# Antibody edits against a Coat F domain protein

The binder covers a largely helical surface of a Coat F domain protein from Bacillota. Aromatic and aliphatic side chains make up much of this surface, alongside an acidic patch and a pair of neighbouring lysines.

Target sequence: MEMNTNNQGMQNNQGAKKLDSNNLKVLEDQLGYESLMNKKFATYADYCSDTELKNLCQQGAQKHKQHYNELLNYLNSHQ

Starting antibody Fv: VH: EVQLVESGGGLVQPGGSLRLSCAASGFTFSDADMSWVRQAPGKGLEWVSVIFYIGLTKYADSVKGRFTISRHNSKNTLYLQMNSLRAEDTAVYYCARTYFGFDVWGQGTTVTVSS VL: DIVMTQSPSFLSASVGDRVTITCRASQGIDDRVLAWYQQKPGKAPKLLIYAASRLQSGVPSRFSGSGSGTEFTLTISSLQPEDFATYYCQQDGLRPPITFGQGTKLEIK

Backbone model:
Amino acid sequence: MEMNTNNQGMQNNQGAKKLDSNNLKVLEDQLGYESLMNKKFATYADYCSDTELKNLCQQGAQKHKQHYNELLNYLNSHQ
Amino acid sequence: EVQLVESGGGLVQPGGSLRLSCAASGFTFSDADMSWVRQAPGKGLEWVSVIFYIGLTKYADSVKGRFTISRHNSKNTLYLQMNSLRAEDTAVYYCARTYFGFDVWGQGTTVTVSS
Amino acid sequence: DIVMTQSPSFLSASVGDRVTITCRASQGIDDRVLAWYQQKPGKAPKLLIYAASRLQSGVPSRFSGSGSGTEFTLTISSLQPEDFATYYCQQDGLRPPITFGQGTKLEIK
Repeated sequence: MEMNTNNQGMQNNQGAKKLDSNNLKVLEDQLGYESLMNKKFATYADYCSDTELKNLCQQGAQKHKQHYNELLNYLNSHQ
Repeated sequence: EVQLVESGGGLVQPGGSLRLSCAASGFTFSDADMSWVRQAPGKGLEWVSVIFYIGLTKYADSVKGRFTISRHNSKNTLYLQMNSLRAEDTAVYYCARTYFGFDVWGQGTTVTVSS
Repeated sequence: DIVMTQSPSFLSASVGDRVTITCRASQGIDDRVLAWYQQKPGKAPKLLIYAASRLQSGVPSRFSGSGSGTEFTLTISSLQPEDFATYYCQQDGLRPPITFGQGTKLEIK
């Protein structure tokens, strides 16, 4: 029931537009970057013996993982 | 509009010191990872150092203990302090923004170390 | 350290030719860390290709990248006069150092 209302509302607003090719490229690049940075900082955390620096790297890794998931959800909702 | 401008190069004797600066504009500097890359006359590119936006620094083995990378985020400026300079440090020094690859480069500043 | 080896180191070609430059990594690398640069004399390098195969904004479509693992290629489908330059591959992997290939100088004739 609400799905039908959402579909009609999208049509009345000309629907939520699918991402155009330029915006899709930007989003795909950012997804790739966030996942790479998550992996890179996780690797650096494993290298660190200094507790404060290790924690910073772990926080950096987690932030990039969170950004990746948010961007992925946005992409999936606009296909 | 995205721009990096290096300065501070010059002629110095072996054992001397120089400090390079890189002024950044057109992007949020505090979010960016930044690198120094050098190129000796007639030679290829050599990565020197990186500073990540979280403050972590890494160095090429050839400069560890002699060079220090740093940043001042409110001034949008990257630095390279070079101590105990040697003839083999003679090069054009570029600052670069690190994203996928080095997507923005400055024009370079020349460091000459001669006896 | 990951050593990046380009071949050839020197290449002579004519306008209109198709050119392929190869970059070999001493161990397998994630495609996302592989980049290609063009450098003209007296100028800073310019990013052409990132993540092995993605074309940087503003770079002509005659440039393309491919490969994975240890073998990567840069292809220029039809050389133009402005393409005579030195080309570098680079990896920025999960651990330092960041390393470049030794370069490929592409000359006319």

All structures and binding effects described here are computed, not measured. Numbering is sequential along each chain.

Initially, heavy-chain CDR-H2 covers the hydrophobic region around target Phe41 and Tyr44, while CDR-H3 meets target Tyr33 and Leu36. The light chain reaches the target's charged Glu28, Asp29, Lys39 and Lys40. Each variant is built on and compared with the reference, meaning the best design so far.

1. Relative to the reference, light-chain p.Arg54Lys makes the predicted interaction neither appreciably stronger nor weaker. This CDR-L2 arginine forms salt bridges with target Glu28 and Asp29 but lies near the positive Lys25. Lysine keeps only the Asp29 bridge, so lost attraction may be offset by relieved repulsion. Arginine stays.

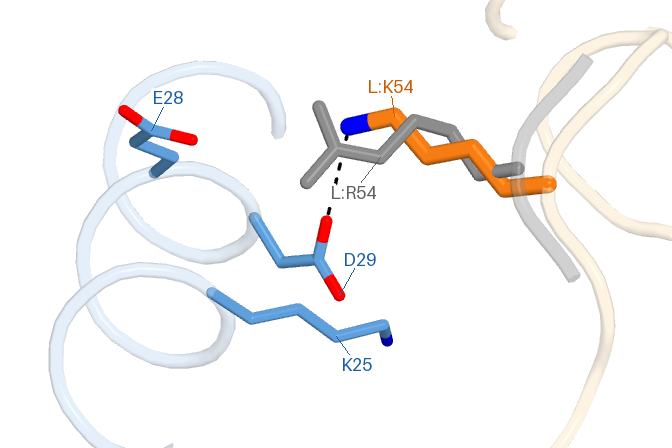
Light-chain p.Arg54Lys, with the old side chain in gray, the new one in orange, and target Lys25, Glu28 and Asp29 in blue. Each close-up shows one of several predicted models, with close polar atoms joined by dashes; the text follows the consensus of the predictions, so the two can differ.

2. Computed binding for heavy-chain p.Phe100Pro is much weaker. The CDR-H3 phenylalanine rests against target Asp29, Gly32, Tyr33 and Leu36, where glycine leaves room for a ring. The variant cannot be placed reliably, but removing that ring and constraining the loop backbone are both plausible costs. The edit is dropped.

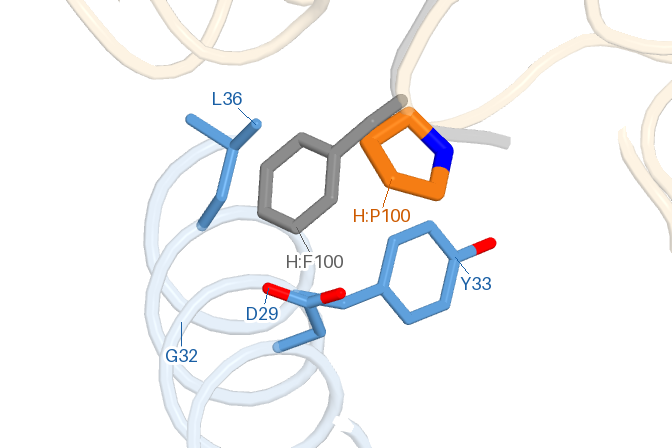
Heavy-chain p.Phe100Pro, laid onto the reference pose beside target Asp29, Gly32, Tyr33 and Leu36.

3. In the light-chain p.Leu94Met variant, predicted recognition of the target is far poorer. This CDR-L3 leucine lies against target Lys39 and Lys40, whose long hydrocarbon stems can support hydrophobic packing. Flexible methionine may fit them less snugly than branched leucine, though there is no dependable pose to confirm this. Leucine stays.

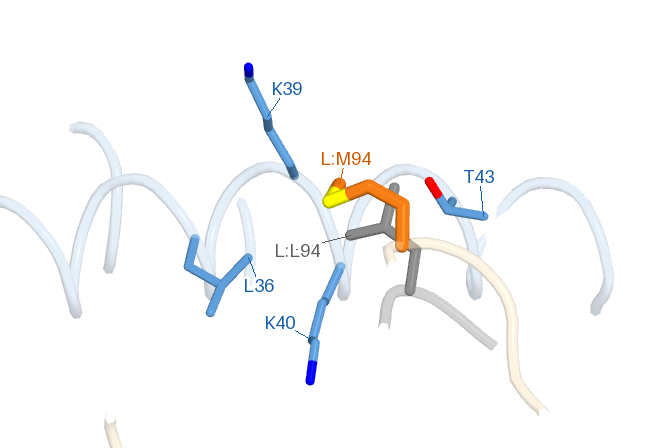
Light-chain p.Leu94Met with target Leu36, Lys39, Lys40 and Thr43.

4. With heavy-chain p.Phe52Ala, the antibody is expected to bind less tightly. The CDR-H2 ring contacts target Lys40, Phe41 and Tyr44, whereas alanine makes no lasting contact. Light-chain Pro96 also loses target Tyr44. A new salt bridge from light-chain Asp30 to target Lys39 apparently cannot repay the lost packing, and the reference stands.

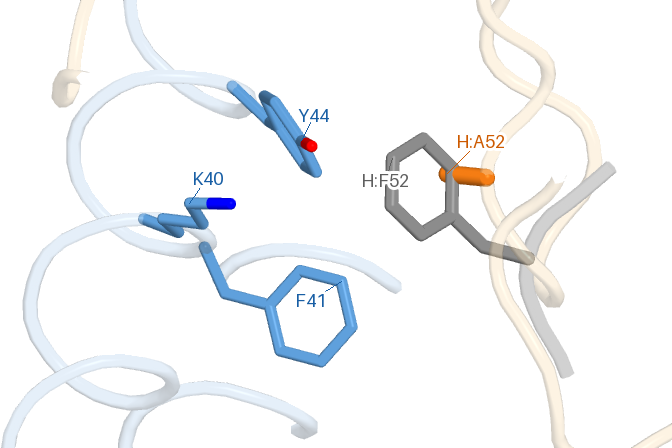
Heavy-chain p.Phe52Ala with target Lys40, Phe41 and Tyr44.

5. Compared with the reference, heavy-chain p.Tyr99Ser weakens the modelled interaction. This CDR-H3 tyrosine hydrogen-bonds to target Gln30 and leans on Tyr33. Serine keeps a hydroxyl but probably lacks the reach and surface for either role; the variant's placement is uncertain. Tyrosine is retained.

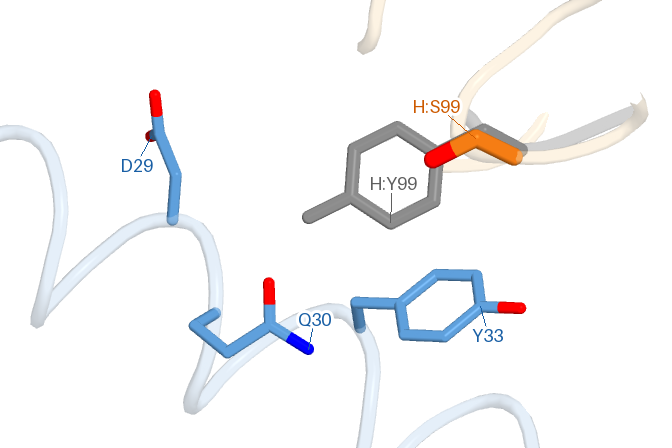
Heavy-chain p.Tyr99Ser with target Asp29, Gln30 and Tyr33.

6. Computed binding for light-chain p.Arg95Pro is tighter. The CDR-L3 arginine lies against target Tyr47 and hydrogen-bonds to it, while proline only grazes it. However, light-chain Gly93 gains a backbone hydrogen bond to target Tyr44, light-chain Pro96 meets target Tyr47, and light-chain Asp30 pairs with target Lys39. Light-chain Arg54 also escapes the like charge of target Lys25. Proline may favor a loop shape that serves its neighbours, outweighing lost contacts between heavy-chain Phe52 and target Lys40 and between heavy-chain Phe100 and target Asp29. This variant becomes the reference.

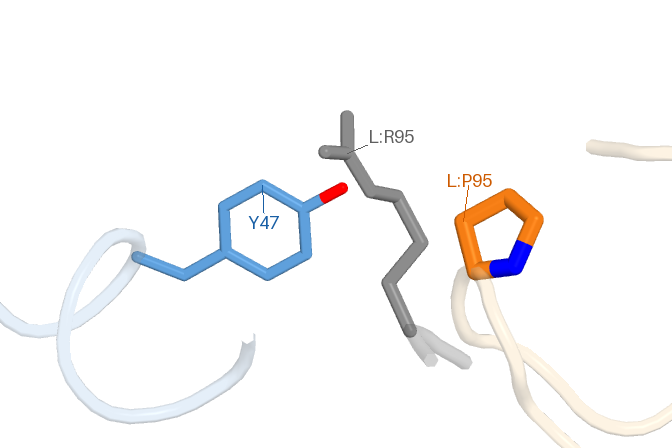
Light-chain p.Arg95Pro beside target Tyr47, with the old binder laid onto the new pose.

7. In the heavy-chain p.Phe52Val variant, predicted recognition is poorer. Valine still touches target Phe41 and Tyr44, but the backbone hydrogen bond from light-chain Gly93 to target Tyr44 disappears. A small branched group probably supports this aromatic patch less well than a broad ring does. Phenylalanine stays.

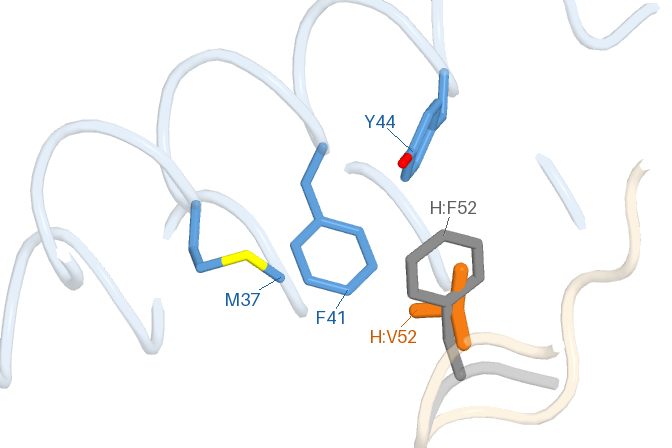
Heavy-chain p.Phe52Val with target Met37, Phe41 and Tyr44.

8. With light-chain p.Ser57Thr, the antibody is expected to bind about as before. Neither side chain at this CDR-L2 position holds a persistent contact with the target, so the added methyl group presumably has little to act on. The edit is not carried forward.

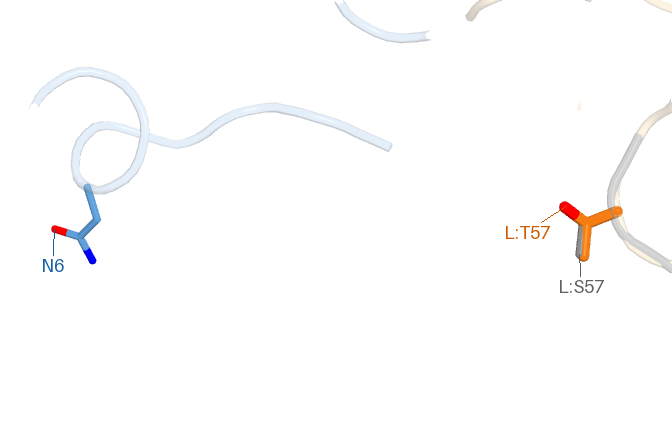
Light-chain p.Ser57Thr with target Asn6.

9. Relative to the reference, heavy-chain p.Phe52Leu makes the predicted interaction much weaker. Leucine keeps contact with target Phe41 and Tyr44, while heavy-chain Lys58 loses its contact with target Tyr44. Taken with alanine and valine, this suggests that flat aromatic shape matters beyond hydrophobicity, although the contacts do not explain why leucine costs so much. The reference stands.

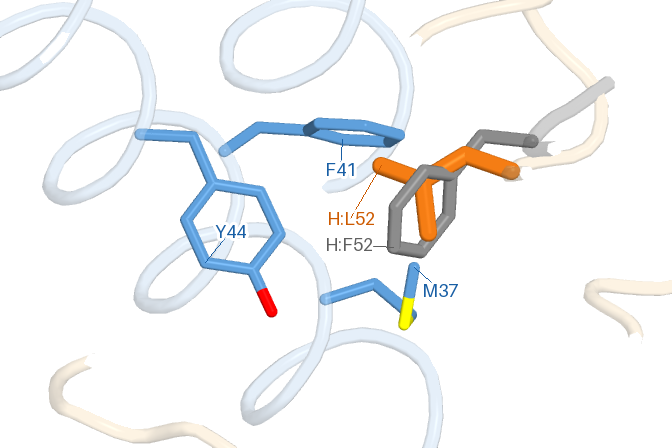
Heavy-chain p.Phe52Leu with target Met37, Phe41 and Tyr44.

10. For heavy-chain p.Asp33Asn, the computed result is tighter binding. Both versions of this CDR-H1 residue merely brush target Tyr33 and Met37. Elsewhere, light-chain Arg54 gains a hydrogen bond to the backbone of target Glu28. A neutral amide may be easier than a carboxylate to shield from water beside hydrophobic residues, but the local contacts do not settle the cause. This variant is the new reference.

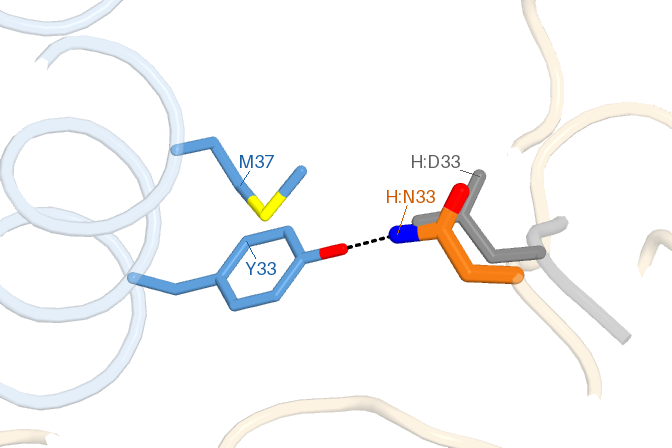
Heavy-chain p.Asp33Asn with target Tyr33 and Met37.

11. In the heavy-chain p.Tyr99Val variant, modelled recognition is poorer. Valine preserves packing against target Tyr33 but loses the hydrogen bond to Gln30, and light-chain Arg54 releases the backbone of target Glu28. Together with serine, this suggests that the position benefits from both a ring and a far-reaching hydroxyl. Tyrosine stays.

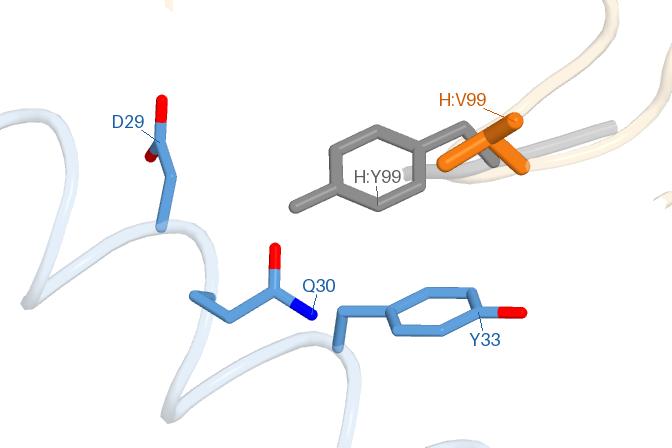
Heavy-chain p.Tyr99Val with target Asp29, Gln30 and Tyr33.

12. With heavy-chain p.Phe100Tyr, the antibody is predicted to hold the target about as well as before. Either ring covers target Gly32, Tyr33 and Leu36, and the added hydroxyl finds no target partner. The bond from light-chain Arg54 to the target Glu28 backbone disappears here too, hinting that it contributes little. The reference keeps phenylalanine.

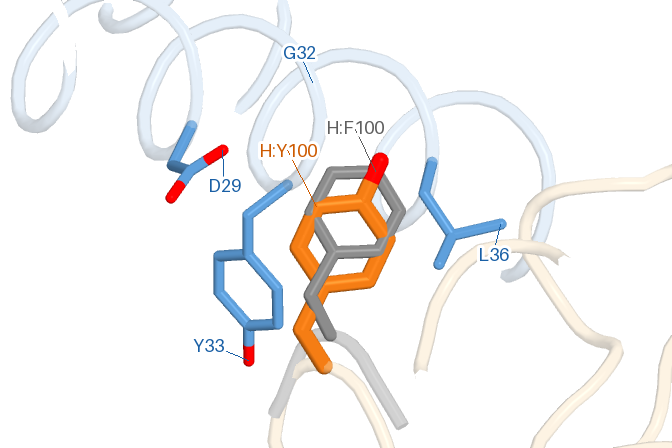
Heavy-chain p.Phe100Tyr with target Asp29, Gly32, Tyr33 and Leu36.

13. Against the reference, heavy-chain p.Ile54Tyr greatly weakens the predicted interaction. The CDR-H2 isoleucine nestles against target Phe41, Leu56 and Cys57; tyrosine retains only Phe41. Neighbouring heavy-chain Tyr53 loses both its contact with target Phe41 and its hydrogen bond to His64, suggesting that the bulkier residue displaces the loop. New contacts from heavy-chain Leu56 to target Phe41 and from light-chain Val33 to target Leu36 do not appear to compensate. Isoleucine stays.

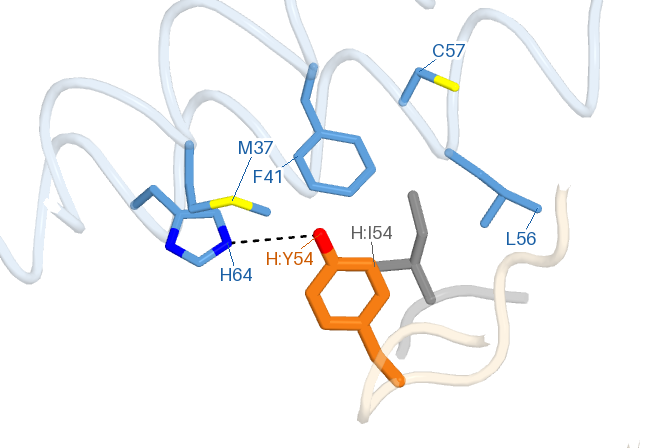
Heavy-chain p.Ile54Tyr with target Met37, Phe41, Leu56, Cys57 and His64.

14. Computed binding for heavy-chain p.Lys58Phe is tighter. Both side chains at this CDR-H2 position lie against target Tyr44, and no other contact changes. The likely difference is the quality of that contact: a rigid, uncharged ring offers tyrosine a broader partner than a flexible lysine does. This variant becomes the reference.

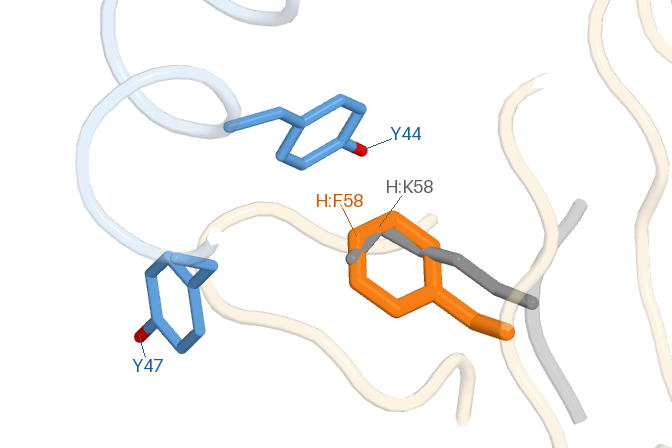
Heavy-chain p.Lys58Phe with target Tyr44 and Tyr47.

15. In the light-chain p.Asp92Tyr variant, predicted recognition is far poorer. This CDR-L3 position keeps its backbone hydrogen bond to target Lys40 but loses the salt bridge, and light-chain Gly93 no longer bonds to target Tyr44. Those polar links seem to matter more than the packing gained by heavy-chain Phe100 on target Asp29 and by light-chain Val33 on target Leu36. Aspartate is retained.

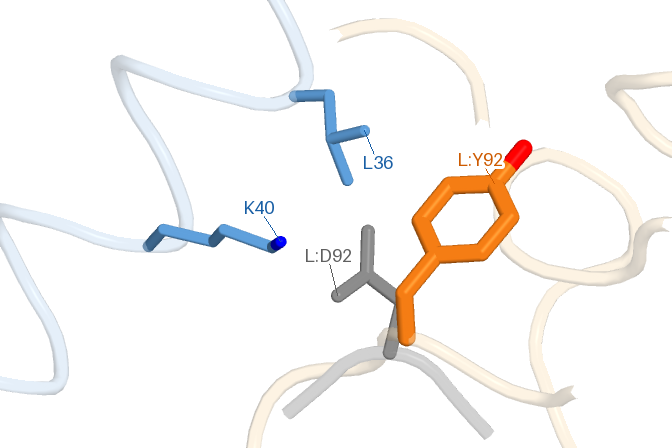
Light-chain p.Asp92Tyr with target Leu36 and Lys40.

16. With light-chain p.Pro95Trp, the antibody is expected to bind less tightly. Where proline skims target Tyr47, tryptophan spreads across Thr43, Tyr44 and Tyr47, and contacts appear elsewhere with target Asp29, Gly32 and Leu36. Yet heavy-chain Phe100 loses target Leu36, and the light-chain Asp30 salt bridge and Gly93 hydrogen bond that arrived with proline both vanish. Loop shape may count for more here than direct contact. Proline stays.

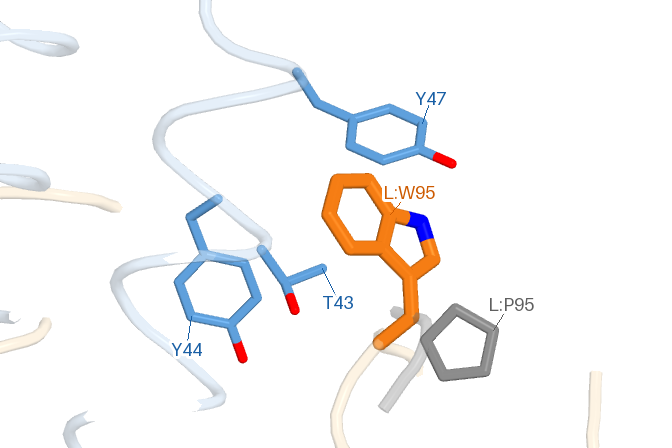
Light-chain p.Pro95Trp with target Thr43, Tyr44 and Tyr47.

The best design overall is variant 14, which combines heavy-chain p.Asp33Asn/p.Lys58Phe with light-chain p.Arg95Pro. It is predicted to bind far better than the starting antibody, and its interface is modelled with confidence.

Final sequence: VH: EVQLVESGGGLVQPGGSLRLSCAASGFTFSDANMSWVRQAPGKGLEWVSVIFYIGLTFYADSVKGRFTISRHNSKNTLYLQMNSLRAEDTAVYYCARTYFGFDVWGQGTTVTVSS VL: DIVMTQSPSFLSASVGDRVTITCRASQGIDDRVLAWYQQKPGKAPKLLIYAASRLQSGVPSRFSGSGSGTEFTLTISSLQPEDFATYYCQQDGLPPPITFGQGTKLEIK

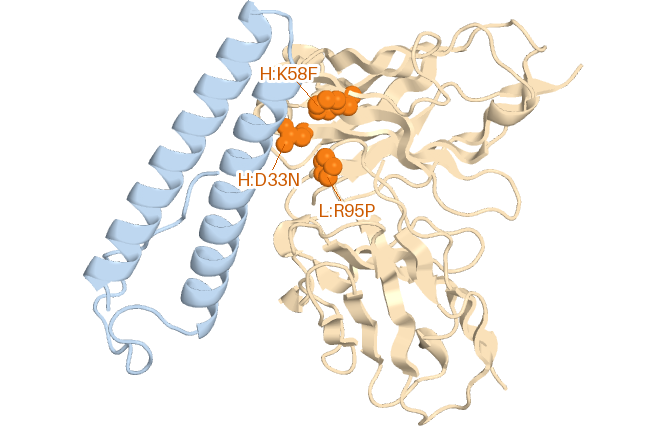
The whole final complex, with the target in pale blue, the binder in pale orange, and side chains that differ from the start as orange spheres.

For this target, the predictions favor aromatic rings facing its exposed aromatic residues: phenylalanine at heavy-chain 52 and 58 around target Tyr44, tyrosine at heavy-chain 99 spanning target Gln30 and Tyr33, and either ring at heavy-chain 100 over target Gly32 and Tyr33. Branched aliphatic residues suit heavy-chain 54, near target Phe41 and Leu56, and light-chain 94, along the target's lysine pair. The predictions also favor aspartate at light-chain 92 opposite target Lys40, neutral asparagine at heavy-chain 33, and proline at light-chain 95, probably for the loop shape it sets.

They argue against replacing those heavy-chain rings with non-aromatic side chains, putting a bulky ring at heavy-chain 54 or light-chain 95, or giving up the salt bridge to target Lys40. Even a conservative-looking exchange, such as methionine for light-chain Leu94, can carry a large predicted cost.